Recognition of a thioredoxin family protein by a minibinder

The target is a thioredoxin family protein from Cytophagaceae.

Target sequence: MKKLLSILFLALLTLPAFAEGDGVNFFEGSFRQALAKAKKEKKMVMLDAYTSWCGPCKVLKNKVFPNKELGAYINEHFVSIGVDMEAGEGPALANMYPVEGYPTILFLDASGKIKKKVLGLPQGGAKELLGVAKNIK

Starting binder sequence: DELTPEQKREYDDLAESYYNVFRDDMLAIWRAAGGDEARARRMIRRLLRQYLPPGASEAMANAFVDHAMRRVLEDLAAQ

Modelled complex:
């Protein structure tokens, strides 16, 4: 009984290590909620403005945002939110933040003011985007 | 495929961006293909097909595969 319970507890304690994600964590909620969370946590907001049909947007999602070093920095300093600018609240946000194309990454303060805009897939990938984020201050 | 000079630059720039973020995947594909260029091209095309714009022509797809293969071979030659 005691040995069986000890093995069970040990196995349970090892499971959290597999649940830890790498890369940028995306907030699951509205843009207004992302701004409120950023204000509460004294962070900025990173808005990934995309569309469902955009090939370079898929590259950004699948090869750039999963980068561990980028994620560590972004998650510490930003609340990140992805918005399909053609669905849900996307059209309203597109009127508020007009963009020239997709993807566009907007770095905002907690009030929603644009601090930096990155148009398109960064040619230097995650390393370039990390450098941009670090230089916003 | 008769592209304007600006269209050629746009395709080259995007293909280079794709190569930079997929570089390790494409090098691994080359090694898995065992130096068989035709096999490597087919595998890279399968990878890239997921990320090309809807309605991308076969010529555009081939241009991206050609760019990737050139860059793979250049990187291997530079080591």
């Amino acid at each position: 009984m005691k040995k069986l319970l000890s093995i069970l507890f040990l196995a349970l304690l090892t499971l959290p290590a597999f649940a830890e994600g790498d890369g940028v964590n995306f907030f699951e909620g509205s843009f207004r909620q992302a701004l409120a969370k950023a204000k509460k946590e004294k962070k900025m907001v990173m808005l990934d403005a995309y569309t469902s049909w955009c090939g370079p947007c898929k590259v950004l999602k699948n090869k750039v945002f999963p980068n561990k070093e980028l994620g560590a920095y972004i998650n510490e300093h930003f609340v990140s939110i992805g918005v399909d600018m053609e669905a849900g609240e996307g059209p309203a946000l597109a009127n508020m933040y007009p963009v020239e194309g997709y993807p566009t990454i907007l770095f905002l303060d907690a009030s929603g003011k644009i601090k930096k805009k990155v148009l398109g897939l960064p040619q230097g990938g995650a390393k370039e985007l990390l450098g941009v984020a670090k230089n916003i201050k | 495929d008769e592209l304007t000079p600006e269209q050629k630059r746009e395709y080259d720039d995007l293909a280079e961006s794709y190569y930079n973020v997929f570089r390790d995947d494409m090098l691994a594909i080359w090694r898995a293909a065992g130096g068989d260029e035709a096999r490597a091209r087919r595998m890279i095309r399968r990878l890239l097909r997921q990320y090309l714009p809807p309605g991308a022509s076969e010529a555009m797809a081939n241009a991206f595969v050609d760019h990737a293969m050139r860059r793979v071979l250049e990187d291997l030659a530079a080591q």

Every structure and binding verdict here is a prediction drawn from a modelled interface, not a measurement.

After the binder mutations S17→L + Y18→M, the first mutant likely binds far more loosely than the starting design, which remains the baseline. Both positions lie in the binder's first helix, where S17 rests against target L121 and Q123, and Y18 covers target P56, V59 and L121. The mutant cannot be placed reliably on the target, so its contacts are unknown. Leucine may crowd the space that serine occupies, or flexible methionine may be a poor substitute for a flat ring on this nonpolar patch.

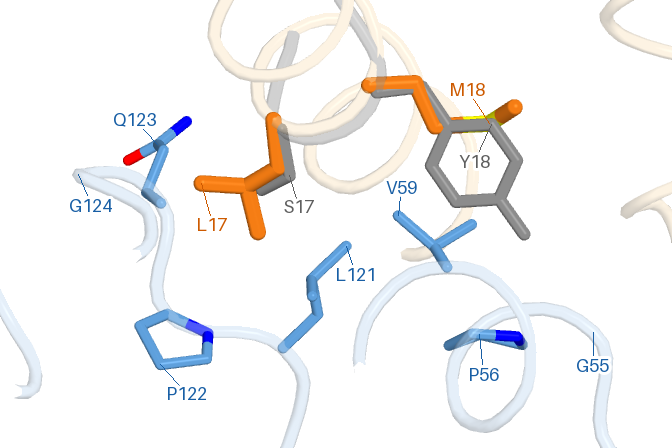
S17→L + Y18→M overlaid on the baseline pose near target P56, V59, L121 and Q123, with old side chains gray, new ones orange and target residues blue. Throughout, dashed lines are the polar contacts of just the one model drawn; only those that persist from model to model count as bonds in the text.

Following L14→Y + P54→A, predicted binding is greatly reduced. In the baseline, L14 of the first helix touches target P56, while P54, in a binder loop, lies against target W53. No dependable arrangement emerges for the mutant. Proline both stiffens a loop and fits well against aromatic rings, so alanine may give up two advantages, although the bulky tyrosine could also be responsible.

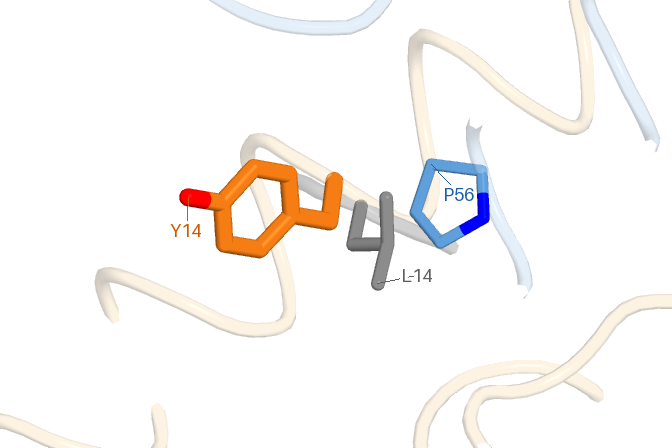
L14→Y beside target P56.

With V21→H + F22→H in place, the binder is predicted to underperform the baseline by a wide margin. These neighbours in the first helix both contact target V59 and K63, and lysine, despite its charged tip, offers a long hydrocarbon stem for packing. The histidine mutant has no well-defined position on the target. Two polar rings plausibly suit this surface less than the hydrophobic pair they replace.

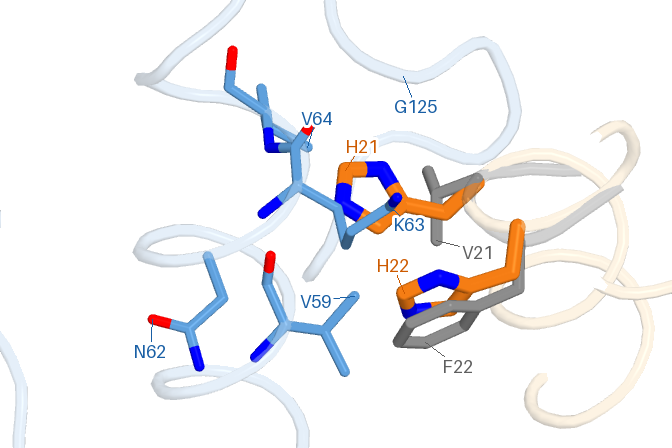
V21→H + F22→H overlaid on the baseline pose near target V59, N62, K63 and V64.

Swapping in S17→F + V21→Q is expected to leave a much weaker binder. The original serine meets target L121 and Q123, and the valine, one helical turn along, meets target V59 and K63. Where their replacements sit is uncertain. Phenylalanine demands far more room than serine, and glutamine brings an amide that is costly to bury without hydrogen-bond partners, so either could disturb the fit.

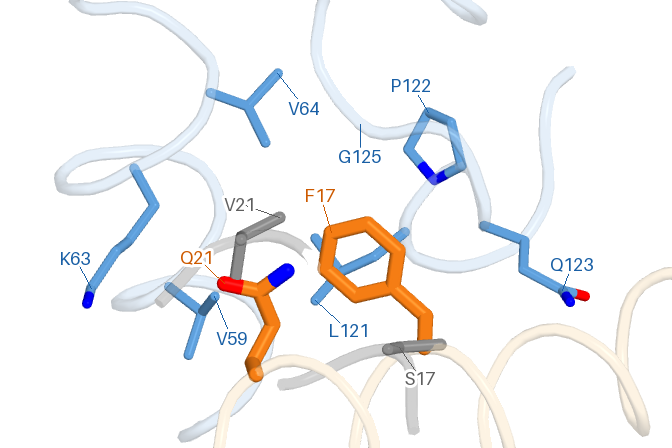
S17→F + V21→Q among target V59, K63, L121 and Q123.

The predicted effect of S17→M + Y18→F on affinity is strongly detrimental. The baseline contacts with target P56, V59, L121 and Q123 give way to an unresolved binding mode. Phenylalanine keeps the ring of binder Y18 and drops only its hydroxyl, which makes the enlargement of S17 a tempting explanation. Because the mutations come together, however, a role for the hydroxyl cannot be excluded.

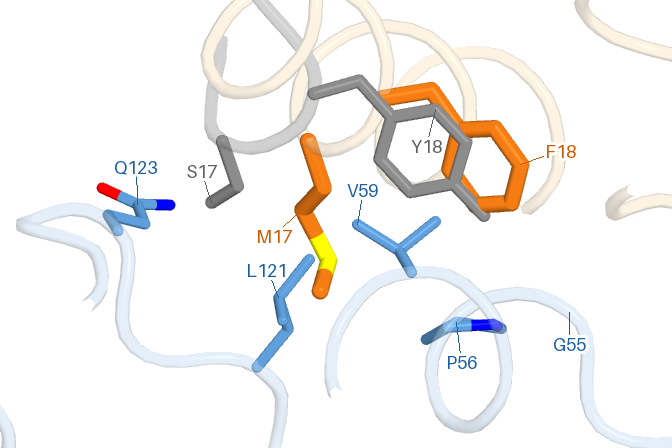
S17→M + Y18→F near target G55, P56, V59, L121 and Q123.

If L14→M + N20→D is made, binding is predicted to be poorer. Binder L14 lies against target P56, and N20, also in the first helix, forms a hydrogen bond to the backbone of target Q123. The mutant's placement is too uncertain to show what survives. Methionine preserves hydrophobic character, whereas aspartate adds a charge and cannot donate a side-chain hydrogen bond as asparagine does, which may compromise the backbone contact.

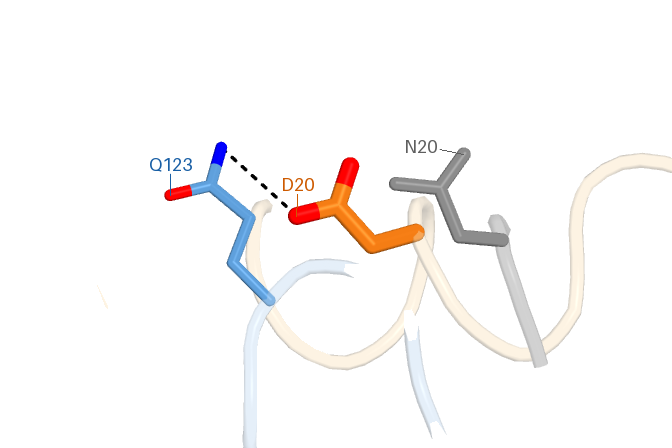
N20→D beside target Q123.

After V21→T + A38→E, the binder is expected to bind far more loosely. A38, in the second helix, has no lasting contact with the target, while V21 sits against target V59 and K63. The model finds no convincing complex for the mutant. Threonine is close to valine in size and shape, so the result hints that polarity is unwelcome at position 21, though an indirect effect of the glutamate remains possible.

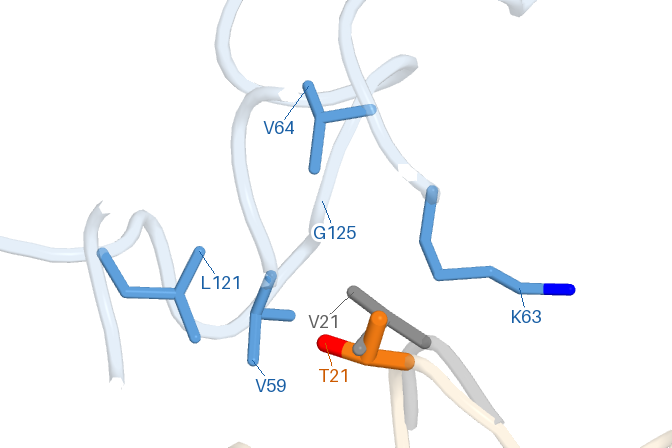
V21→T overlaid on the baseline pose near target V59, K63, V64 and L121.

Following F22→H + Q50→R, computed binding falls sharply. In the baseline, F22 leans on target V59 and K63, and Q50 of the second helix just grazes target K58. The new side chains cannot be located with confidence. Histidine may weaken the hydrophobic packing, and arginine brings a positive charge near a target lysine, where repulsion is plausible.

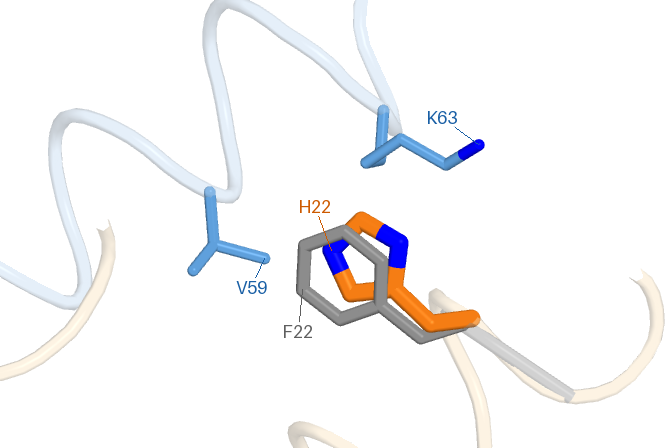
F22→H overlaid on the baseline pose beside target V59 and K63.

With V21→M + D25→N in place, the modelled binder falls far short of the baseline. Both original residues engage target K63: V21 by packing against it and the nearby V59, and D25, further along the first helix, through a salt bridge. No trustworthy geometry results for the mutant. Neutral asparagine cannot keep the charge pairing, and methionine, although hydrophobic, may be too long for the valine site.

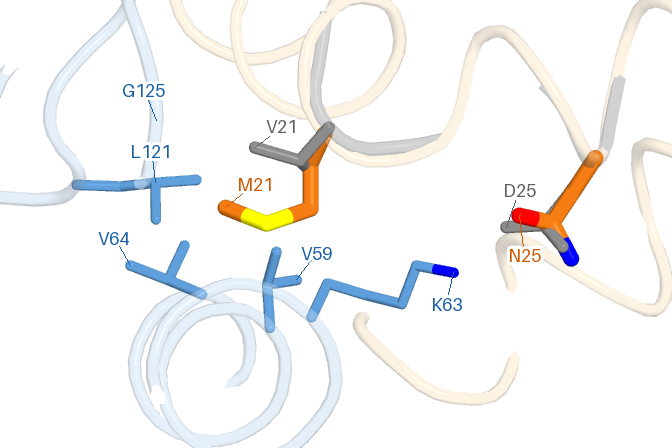
V21→M + D25→N overlaid on the baseline pose near target V59, K63, V64 and L121.

Swapping in S17→V + P54→L gives a far weaker predicted binder. Serine's contacts with target L121 and Q123 and proline's with target W53 have no reliable counterparts in the mutant. Branched valine may fit poorly at position 17, and leucine may loosen the loop. Every larger hydrophobic replacement of binder S17 has accompanied a loss, although always alongside a second interface mutation.

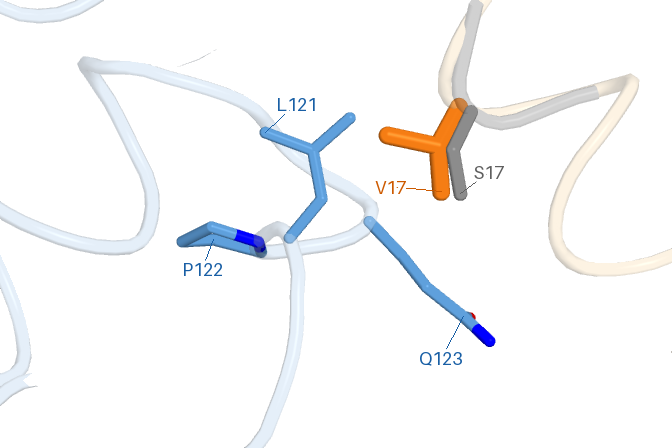
S17→V beside target L121, P122 and Q123.

The predicted effect of L14→Q + Q50→E on affinity is beneficial, and this mutant replaces the starting design as the baseline. Binder Q14 gives up leucine's contact with target P56 and finds no steady partner. E50 brushes target K58, as glutamine does, and now also target N62. A negative charge near the lysine may provide attraction, but such light contacts do not fully explain the gain, and neither mutation can take the credit alone.

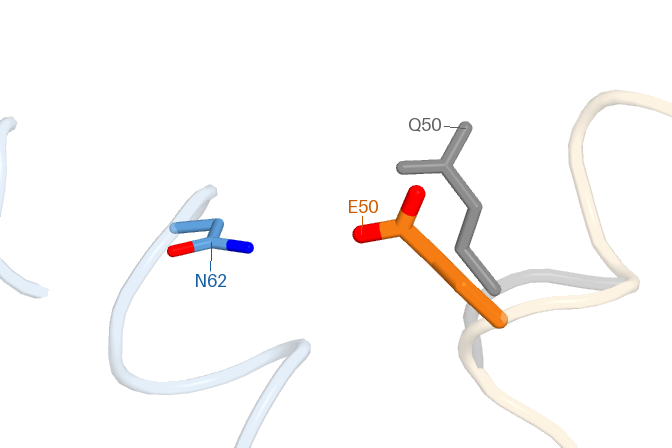
Q50→E beside target N62.

If F22→M + A61→V is made, binding is expected to be poorer, so neither mutation is kept. Methionine retains phenylalanine's contact with target K63 but not with V59, and position 61, in the binder's third helix, makes no steady target contact before or after. Binder V21 gains packing against target L121, as does binder Y51 against target K63. However, binder Y18 leaves target L121, and hydrogen bonds disappear between binder N20 and the target Q123 backbone and between binder Y51 and target N62. These losses may outweigh the new packing.

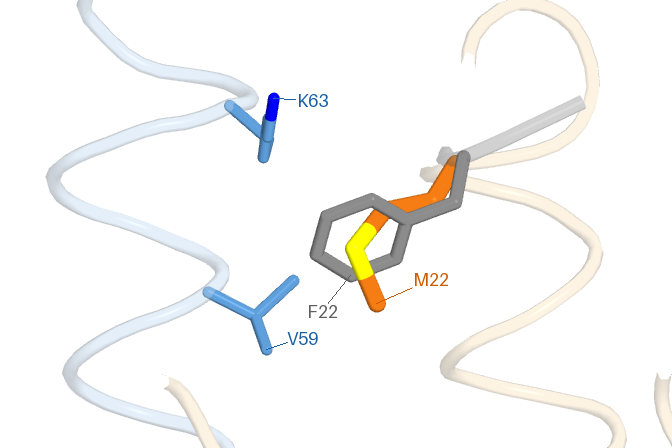
F22→M beside target V59 and K63.

After F22→M + N62→D, the binder is predicted to bind more tightly, and both mutations enter the baseline. The binder's position 62, distinct from target N62, lies in the third helix and has no persistent target contact as either residue. M22 again touches target K63 without V59, and binder V21 again reaches target L121. This time binder E50 gains a hydrogen bond to target N62, and the existing hydrogen bonds survive. Since the same methionine appears in both a loss and a gain, the accompanying mutation seems decisive, perhaps through helix packing or overall charge.

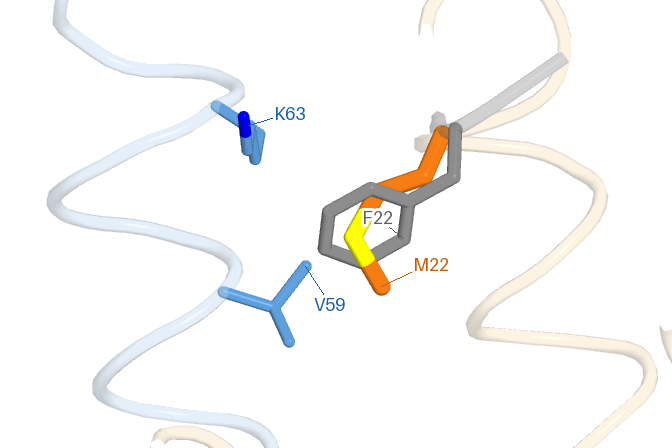
F22→M with target V59 and K63.

Following Y18→W + E50→K, predicted binding is severely reduced. In this baseline, Y18 rests on target P56 and V59, and E50 forms its hydrogen bond to target N62. The mutant settles into no credible binding mode. Tryptophan may be too large for the tyrosine site, while lysine removes a hydrogen-bond acceptor and reverses the charge near target K58. Together with the earlier arginine mutant, this suggests that positive charge is unsuitable at position 50.

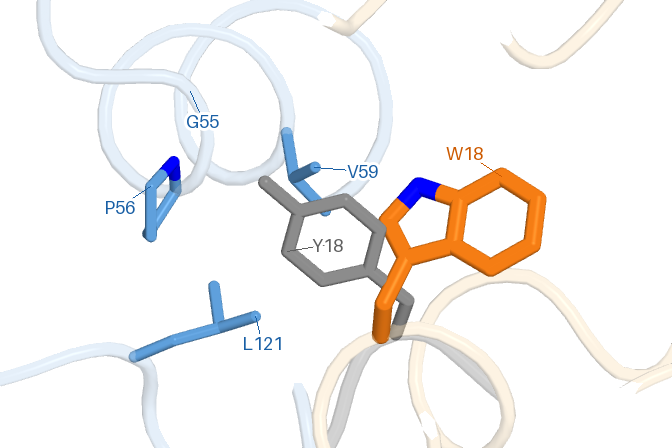
Y18→W overlaid on the baseline pose near target G55, P56, V59 and L121.

With D25→E + M60→E in place, the binder is predicted to outbind the baseline, and both mutations are carried forward. E25 preserves the salt bridge to target K63, while position 60 in the third helix has no regular target partner in either form. Elsewhere, binder Q14 comes to rest on target P56, and binder Y18 extends its contact to target G55. Glutamate's extra methylene may let the first helix settle more comfortably while holding the charge pair, though the added negative charge at position 60 could also contribute.

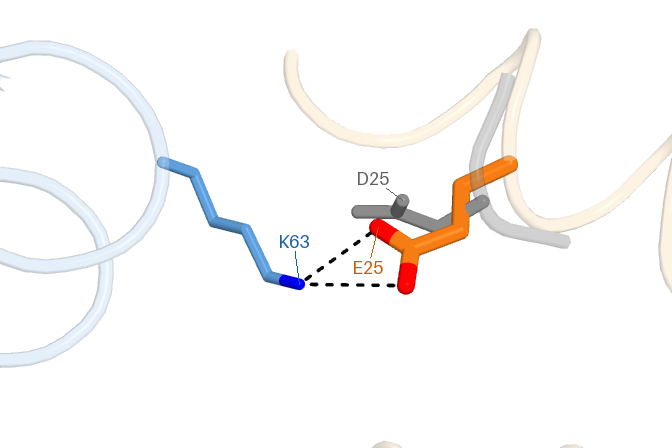
D25→E beside target K63.

Swapping in Q14→N + Y18→A is expected to weaken the binder greatly. Baseline Q14 touches target P56, and Y18 spans target G55, P56, V59 and L121. The mutant's contacts cannot be assigned with confidence. Alanine removes the whole aromatic ring and probably leaves this patch uncovered, and the shorter asparagine may also fail to reach the target proline.

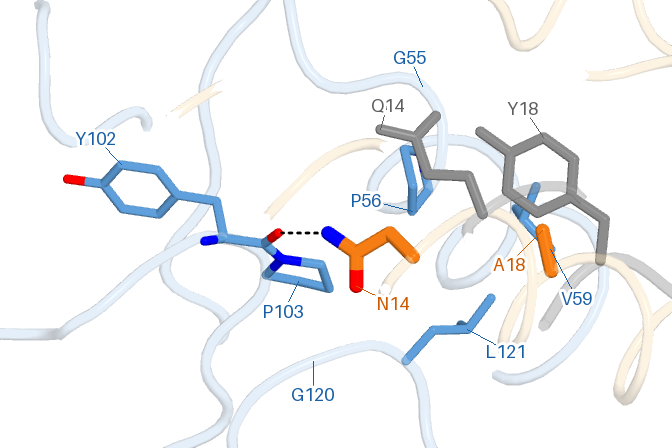
Q14→N + Y18→A near target G55, P56, V59 and L121.

The computed effect of N20→V + M22→F on affinity is highly detrimental. Binder N20 forms a hydrogen bond to target Q123, and M22 by now contacts both V59 and K63 of the target. The mutant has no clear docking position. Valine's side chain cannot make a hydrogen bond, a plausible cause given that phenylalanine is accommodated at position 22 in earlier baselines. The restored ring could nevertheless fit the adjusted interface less well.

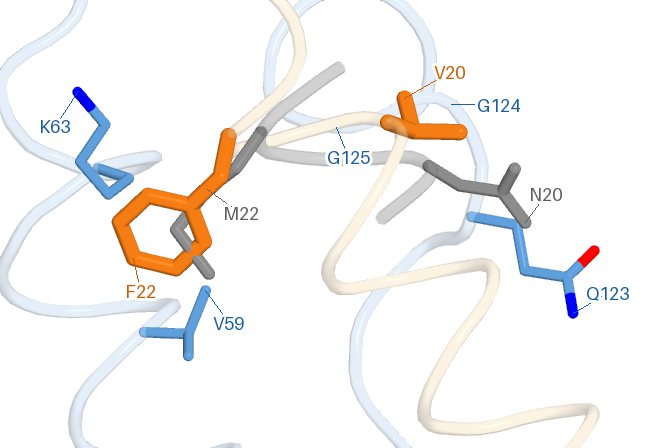
N20→V + M22→F near target V59, K63 and Q123.

If E25→D + A68→G is made, binding is predicted to be far poorer. Aspartate still forms the salt bridge to target K63, and position 68 in the third helix has no steady target contact as alanine or glycine. Binder Y51 loses its packing against target K63, a small change that hardly explains so large a drop. The shorter acid may hold the lysine less favorably, or glycine may destabilize the helix.

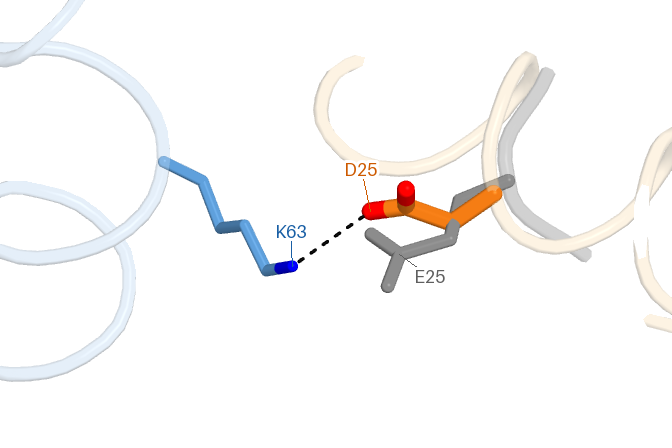
E25→D beside target K63.

The best design overall is the baseline reached with D25→E + M60→E. It carries L14→Q + F22→M + D25→E + Q50→E + M60→E + N62→D and is predicted to bind far better than the starting design, with a confidently modelled interface.

Final binder sequence: DELTPEQKREYDDQAESYYNVMRDEMLAIWRAAGGDEARARRMIRRLLREYLPPGASEAEADAFVDHAMRRVLEDLAAQ

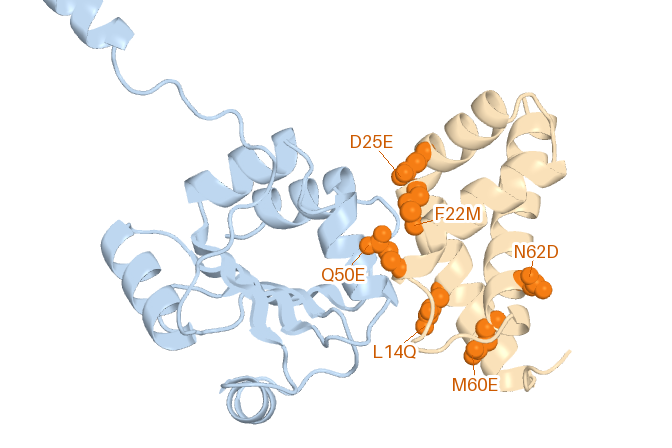
The whole final complex, with the target pale blue, the binder pale orange and side chains that differ from the start as orange spheres.

The predictions favor a binder that covers the target's nonpolar P56, V59 and L121 with closely fitted side chains from its first helix: tyrosine at 18, compact valine at 21 and a hydrophobic residue such as methionine at 22. Binder Q14 adds contact with target P56, and binder P54 meets target W53. From the second helix, Y51 lies across target K58, V59, N62 and K63 and forms a hydrogen bond to that asparagine, although no mutant tests its replacement.

Around this core, the predictions favor polar partners: asparagine at binder position 20 for target Q123, glutamate at 25 for target K63, and glutamate at 50 for target N62. Acidic residues at binder positions 60 and 62 accompany gains without steady target contact. Features to avoid are larger hydrophobic residues at 17, replacement of Y18 or P54, polar or longer side chains at 21, histidine at 22, loss of the amide at 20 or the charge at 25, and positive charge at 50. Because every mutant changes two residues, each of these preferences is an inference from paired mutations.